# Fitting a nanobody to a mixed surface on a DUF2958 protein

This site on a bacterial DUF2958 domain-containing protein sets charged loops beside strands and helices that carry aromatic and aliphatic side chains. A binder has to cover the nonpolar parts while finding partners for any charges it takes out of water. Every effect described here rests on a score for a predicted interface, so structures and outcomes alike are computed, not measured.

The target sequence: MKLITKEIQKILPPLYAQEDISTAKKMVYAKFFTPWSNWTWYVMEYDPKEKLCFGYVKGFENELGYFSLEELENLKGPHGLTIERDLYFKPCKWSEVV

The starting binder, a 119-residue nanobody: QVQLQESGGGLVQAGGSLRLSCAASGITISNSRLAWYRQTPGKQRERIAIIYRSGEAEYVDSVKGRFTISRDDAKNTMYLQMNSLIPEDTAVYYCNLLAFFGIRVDEFWGRGTQVTVSS

This is the structural model for those sequences.
């Protein structure tokens, strides 16, 4: 599944654009999740050349980090499920994410 | 433990050349994106050159044609050849490595090396 659309890419800042902004105030532009577990990726910054994201990852550890969009798009879950983009997510500050 | 160590910095006259090295230990660079950054006091760190896992390189306009990034995966080392140096190139130069472990990608930084270009 395509997780970063052309529309989302237009509003995503490049890597390091929010480096000087505190975690609570960093803007989040997209949310990806596994439909079969509680793993969630919140996208704050993006490099389209490497398909590389920076953002907040909720899984075994909850932390800021880099993650590969290509690997997320290629992941196959149980029963043919794939990682999905939250279609109702609207850009907001990290502190406003529920 | 992953460590990145820059070397080759120093004082050089305008028009001169330097070659920076970044040696990695605790990780092989073969599946990594590598970059050089520089920072002057009071300014944000600027990414000036990137070498991708493919070997393709990109540069900011201010260094294009003067600087060349390269990698030697067998020696686990990245290089920056800096030619036609100008005083505006004076900065601390940092190497940066992104290591790809499937979905997870880890970032590593060197400690920096000073380059000073005198007029």

Numbering is sequential along each chain and follows no antibody scheme. On the target, Y16, D20, K49, E50 and L75 lie in loops, W41, D47, L52 and Y66 to S68 in strands, and E71 and L72 in a helix.

At the start, the binder's CDR3 runs along the target strand, with backbone hydrogen bonds from its I103 and V105 to target S68 and Y66. CDR1 and CDR2 meet the target's K49 and E50, while framework residues Y37 and Q44 hydrogen-bond to target Y16 and D20. Each design is made from the best design so far and compared with it, and substitutions are carried forward only when they improve on it.

## R33->S and I103->V

R33->S in CDR1 with I103->V in CDR3 is expected to reduce affinity. Binder R33 rests against target E50, and I103 against the helix at E71 and L72. Both substitutions shorten a contacting side chain, but the variant has no reliable pose to show which matters.

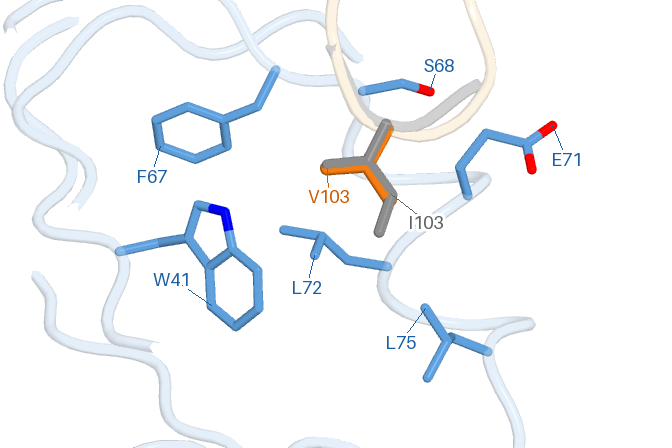
Binder I103->V near target S68, E71 and L72, with the old side chain gray, the new one orange and target residues blue. Throughout, dashed lines are the polar contacts of just the one model drawn; some don't hold up in repeat predictions, and the text doesn't count them.

## Y52->T and G102->P

Combining Y52->T in CDR2 with G102->P in CDR3 is expected to hurt. The binder's tyrosine lies against target K49 and E50, while its glycine only grazes S68 and E71. Threonine offers less surface and proline restricts the backbone. Either could be responsible, as the complex is no longer predicted with confidence.

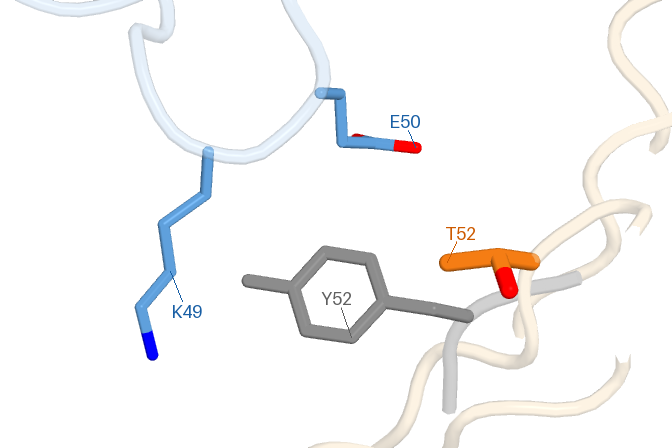
Binder Y52->T beside target K49 and E50.

## F100->W

F100->W in CDR3 is expected to enhance affinity, and it is kept. Phenylalanine contacts target L52, whereas tryptophan holds that contact and also reaches E50. The larger ring probably helps by covering both the leucine and the aliphatic stem of the glutamate.

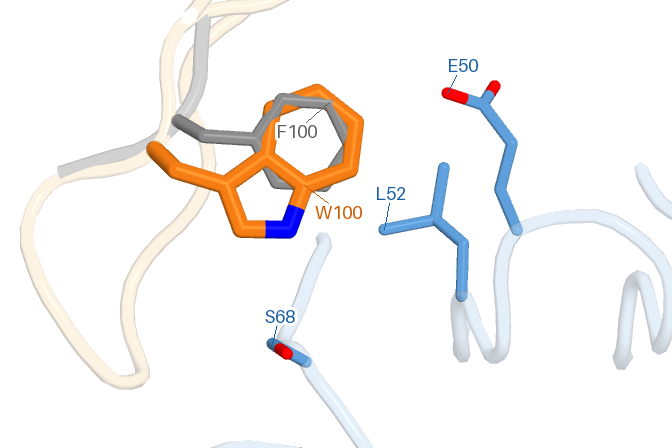
Binder F100->W with target E50, L52 and S68.

## G102->Y

G102->Y in CDR3 is inferior by the score. Tyrosine brushes target S68 and E71 as lightly as glycine does, and binder E107 gains a hydrogen bond to target Y66. These contacts do not explain the decline. Perhaps the loop needs a backbone shape that glycine adopts most easily.

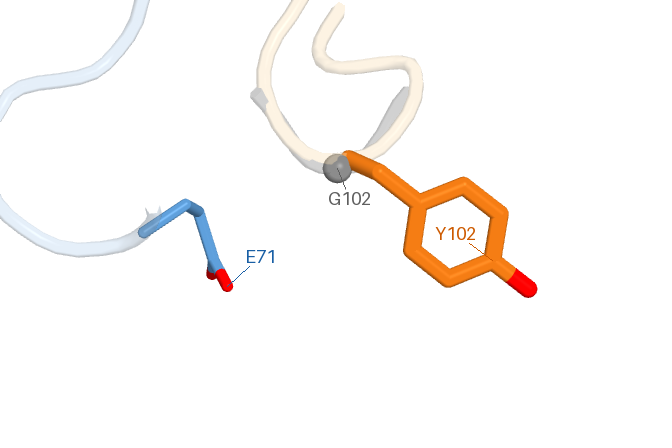
Binder G102->Y near target E71.

## R33->G and G102->R

R33->G in CDR1 together with G102->R in CDR3 is expected to reduce affinity sharply. The new arginine forms a salt bridge with target E71, but binder position 33 almost loses touch with E50, and binder I103 gives up a contact with target W41. The added charge pair apparently cannot offset the lost packing or the loss of glycine at 102.

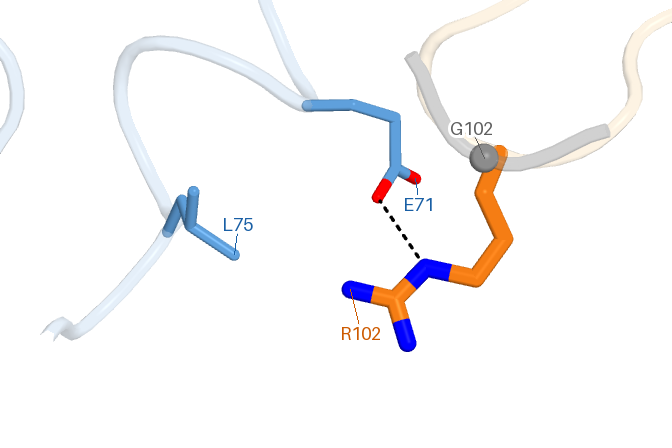
Binder G102->R with target E71 and L75.

## R33->K and G102->T

The design with R33->K in CDR1 and G102->T in CDR3 is far inferior by the score. Lysine preserves the charge of the residue lying on target E50, while threonine puts a branched side chain near S68 and E71. No dependable pose emerges, so the two effects cannot be separated.

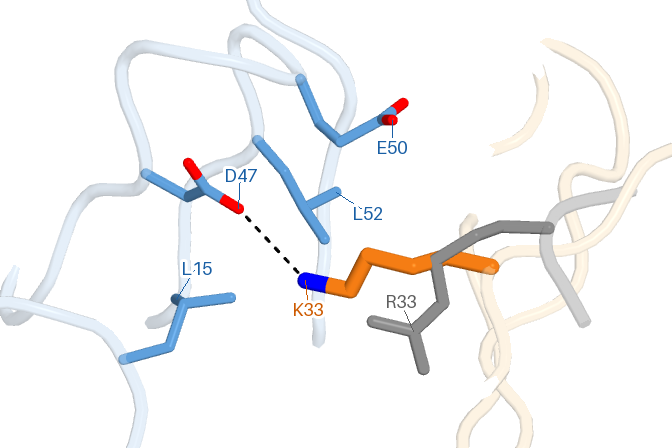
Binder R33->K among target L15, D47, E50 and L52.

## R33->L and Y52->R

R33->L in CDR1 with Y52->R in CDR2 is expected to help, and both are carried forward. Leucine maintains the packing on target E50. Arginine lies against K49 and E50 as tyrosine does, but adds salt bridges to target D47 and E50. Two acidic partners plausibly outweigh the nearby positive charge of K49.

Elsewhere, binder R53 gains a hydrogen bond to the target's E50 backbone, and binder framework residue R47 settles against target Y16. The credit belongs to the pair of substitutions.

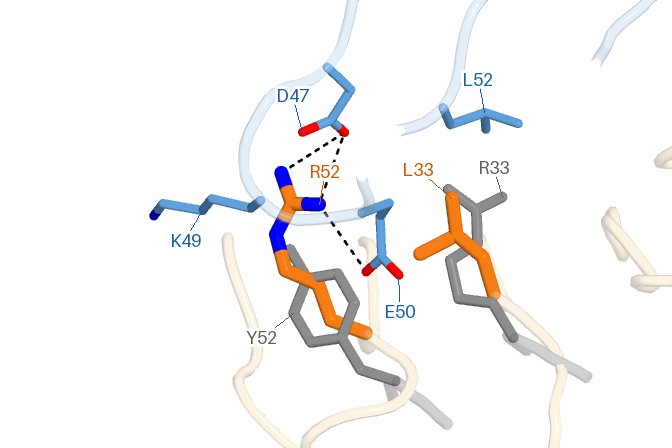
Binder Y52->R and R33->L with target D47, K49, E50 and L52.

## E56->L and R104->P

E56->L in CDR2 plus R104->P in CDR3 is expected to hurt badly. Leucine cannot replace binder E56's salt bridge to target K49. R104 has little contact with target Y66, but proline here could distort the backbone between two residues that hydrogen-bond to the target strand. The predicted pose is too uncertain to test either idea.

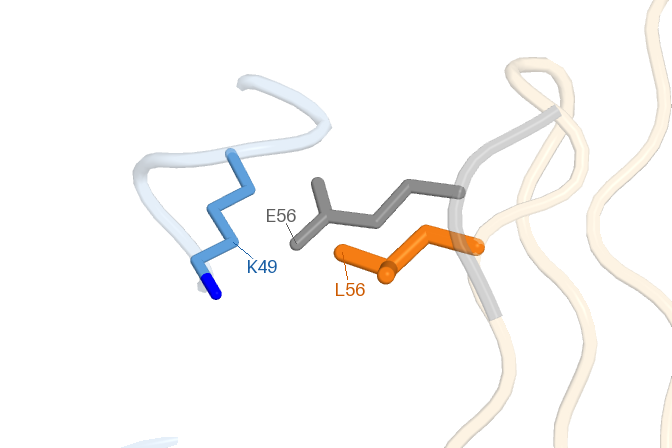
Binder E56->L beside target K49.

## D106->P and E107->M

The CDR3 pair D106->P and E107->M is superior by the score and gives the new best design so far. Binder position 106 has no stable target contact before or after. Methionine lies on target Y66, as glutamate does, and binder V105 gains packing on S68. A nonpolar side chain may suit the tyrosine ring better, and proline may steady the loop. The pair also removes two negative charges facing an acid-rich target.

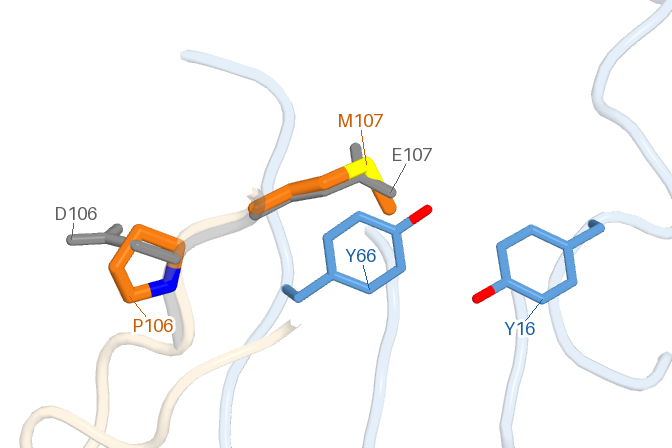
Binder E107->M and D106->P with target Y16 and Y66.

## R52->N and G102->S

A large drop in affinity is expected from R52->N in CDR2 with G102->S in CDR3. Asparagine is too short and lacks the charge to reproduce arginine's salt bridges to target D47 and E50. Serine also replaces the glycine near S68 and E71, and the variant cannot be placed reliably.

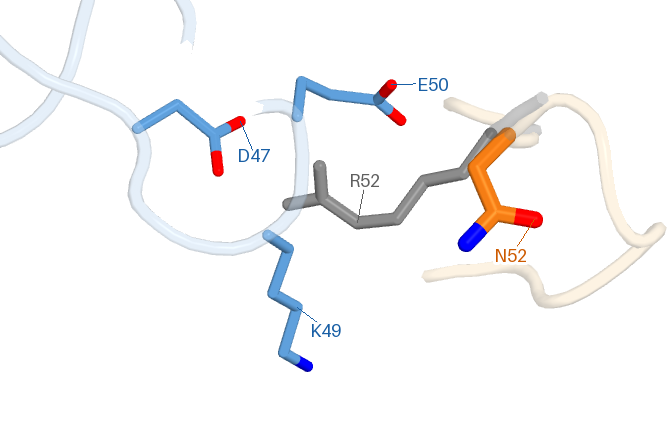
Binder R52->N, laid onto the earlier design's pose, with target D47, K49 and E50.

## W100->F

Reversing the earlier CDR3 substitution with W100->F is expected to reduce affinity greatly. With the tryptophan that spans target E50 and L52 gone, the prediction no longer gives a trustworthy pose. This single change shows that the larger ring still matters in the remodelled interface.

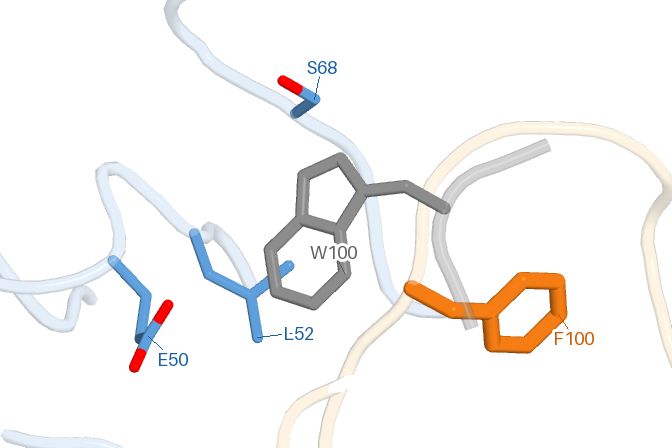
Binder W100->F, laid onto the earlier design's pose, with target E50, L52 and S68.

## L98->I and R104->F

L98->I and R104->F, both in CDR3, make a design that is much inferior by the score. Local contacts look unchanged: binder residue 98, by now resting on target Y66, stays there, and 104 still only skims that ring. Farther off, binder L33 loses its packing on target E50, and binder E58 its salt bridge to K49. This suggests a small shift in how the nanobody sits.

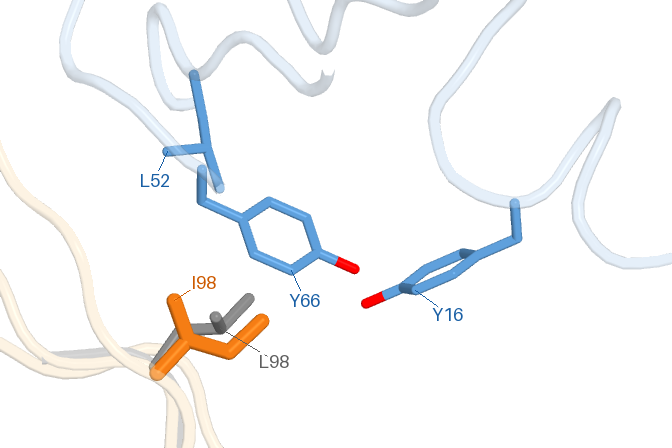
Binder L98->I with target Y16, L52 and Y66.

## E58->D and I103->M

E58->D in CDR2 with I103->M in CDR3 is expected to hurt. Aspartate, one carbon shorter, loses the salt bridge to target K49. Methionine retains the backbone bond to S68 and the packing on E71 and L72, and also reaches target W41. The missing salt bridge is the visible cost, though methionine's flexibility could contribute.

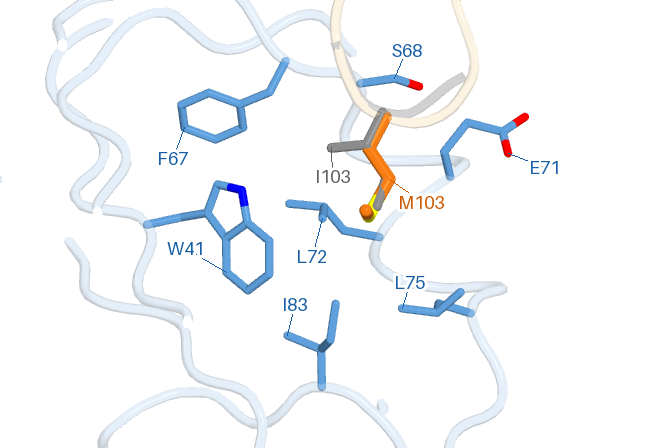
Binder I103->M among target W41, S68, E71 and L72.

## R52->Y and M107->E

Restoring two starting residues, with R52->Y in CDR2 and M107->E in CDR3, is expected to reduce affinity. Tyrosine still covers target K49 and E50 but forfeits both salt bridges. Glutamate keeps the contact with Y66, and binder R53 gains packing on target E50. With packing largely intact, the less favorable charges are a likely cause.

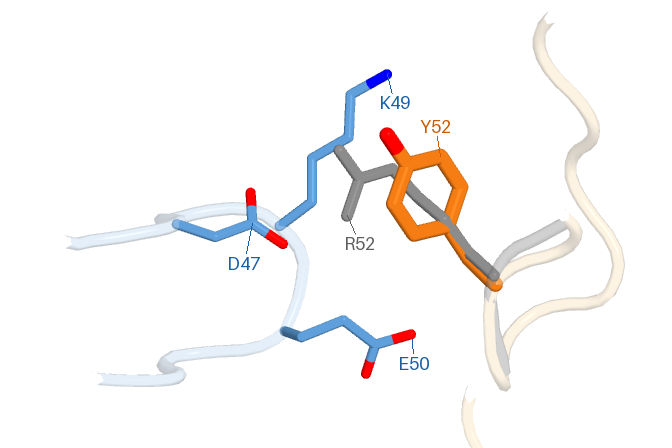
Binder R52->Y with target D47, K49 and E50.

## G102->A and I103->L

G102->A and I103->L in CDR3 are expected to hurt considerably. Alanine remains at the fringe of target S68 and E71, and leucine preserves isoleucine's backbone bond and helix contacts. The one visible loss is binder L33's packing on target E50, which hardly explains so large an effect.

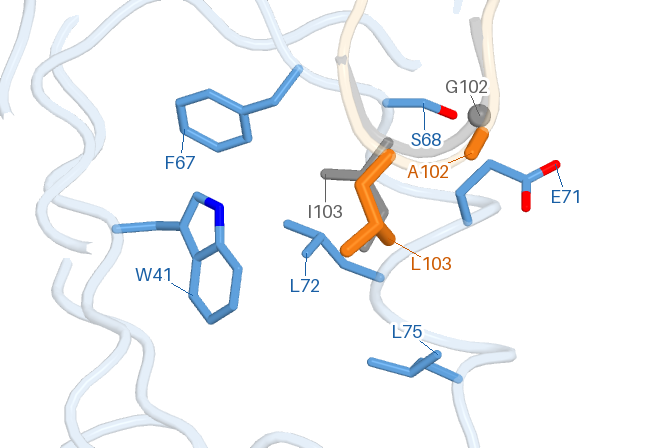
Binder I103->L and G102->A near target S68, E71 and L72.

## R53->Y

A steep loss of affinity is expected for R53->Y in CDR2. Binder R53 holds target E50 through both a salt bridge and a hydrogen bond to its backbone. Tyrosine has no charge to offer, and the pose becomes unreliable, which points to this arginine as an anchor.

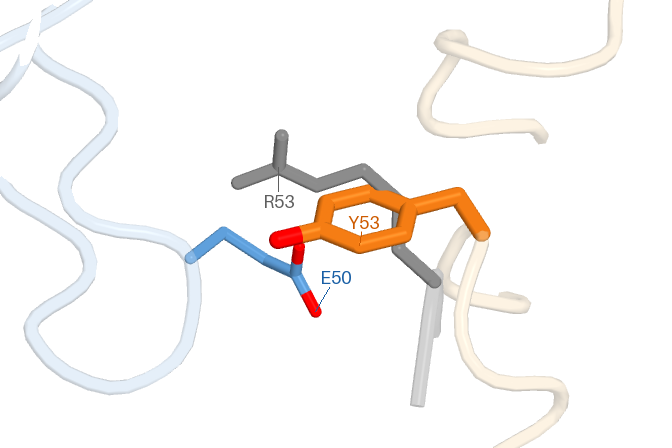
Binder R53->Y beside target E50.

## R52->H and W100->Q

By the score, R52->H in CDR2 with W100->Q in CDR3 is markedly inferior, and no convincing pose is found. Histidine is shorter than arginine and mostly neutral, making it a poor partner for target D47 and E50. Glutamine lacks the broad ring that covers target E50 and L52. Either loss might be enough.

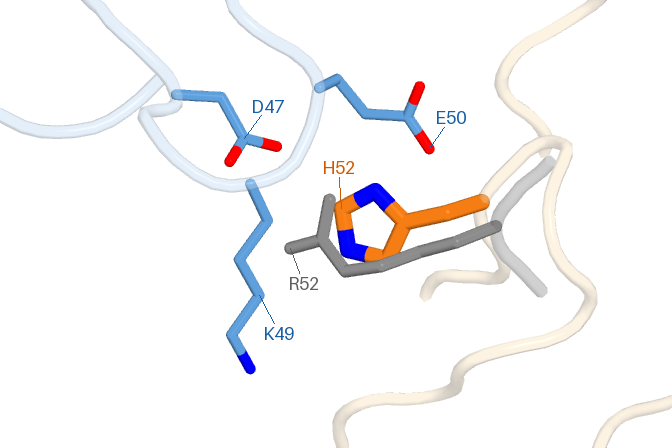
Binder R52->H with target D47, K49 and E50.

## R104->L

R104->L in CDR3 is expected to reduce affinity severely. The arginine makes only glancing contact with target Y66, yet without it the binder has no well-defined position. Direct contacts do not account for this. Longer-range attraction to the acidic target, or support for the loop's shape, may be involved.

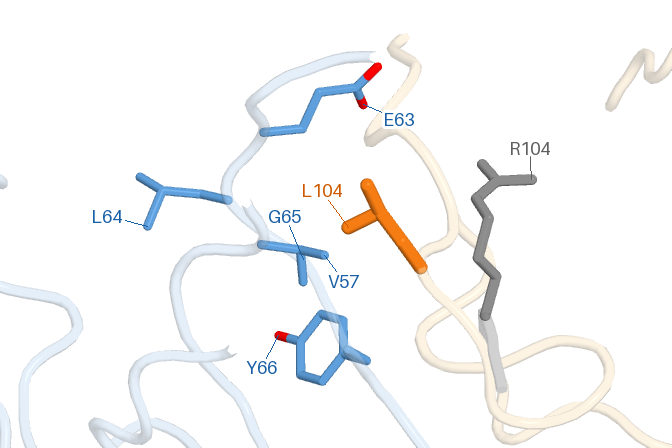
Binder R104->L near target E63, L64, G65 and Y66.

## What this target wants from a binder

The best design overall carries R33->L, Y52->R, F100->W, D106->P and E107->M. It is far superior to the start by the score, and its interface is predicted with confidence.

Its sequence: QVQLQESGGGLVQAGGSLRLSCAASGITISNSLLAWYRQTPGKQRERIAIIRRSGEAEYVDSVKGRFTISRDDAKNTMYLQMNSLIPEDTAVYYCNLLAWFGIRVPMFWGRGTQVTVSS

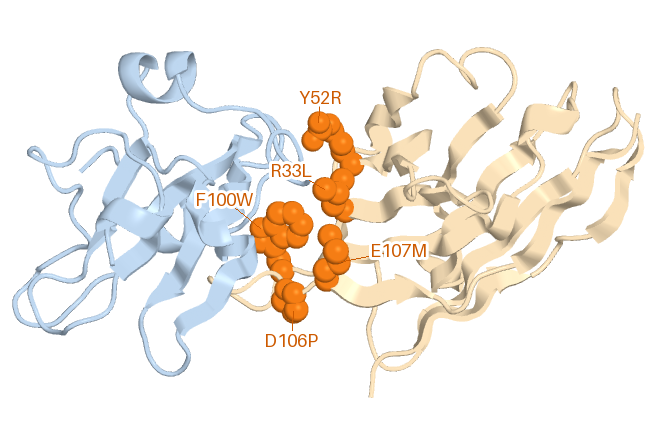
The final complex, with the target pale blue, the binder pale orange and side chains that differ from the start as orange spheres.

Around the target's D47, K49 and E50, the predictions favor long side chains of complementary charge. Binder R52 and R53 engage the acids, while E56 and E58 pair with the lysine. Binder L33 adds packing on target E50, and W100 spans target E50 and L52.

Along the target strand, they favor backbone pairing backed by nonpolar side chains. Binder I103 and V105 hydrogen-bond to target S68 and Y66, with I103 lying on the helix and V105 covering target L52 and Y66 to S68. Binder L98 and M107 rest on target Y66, with P106 accompanying the methionine, and the framework's R47 lies against target Y16.

The predictions argue against shrinking binder W100, removing the charge at 52 or 53, and shortening or neutralizing the acids at 56 and 58. Single substitutions support this for 100 and 53, while the rest is inferred from pairs. They also favor leaving binder G102 and R104 alone: although both have little contact with the target, every design that replaces either one fares worse.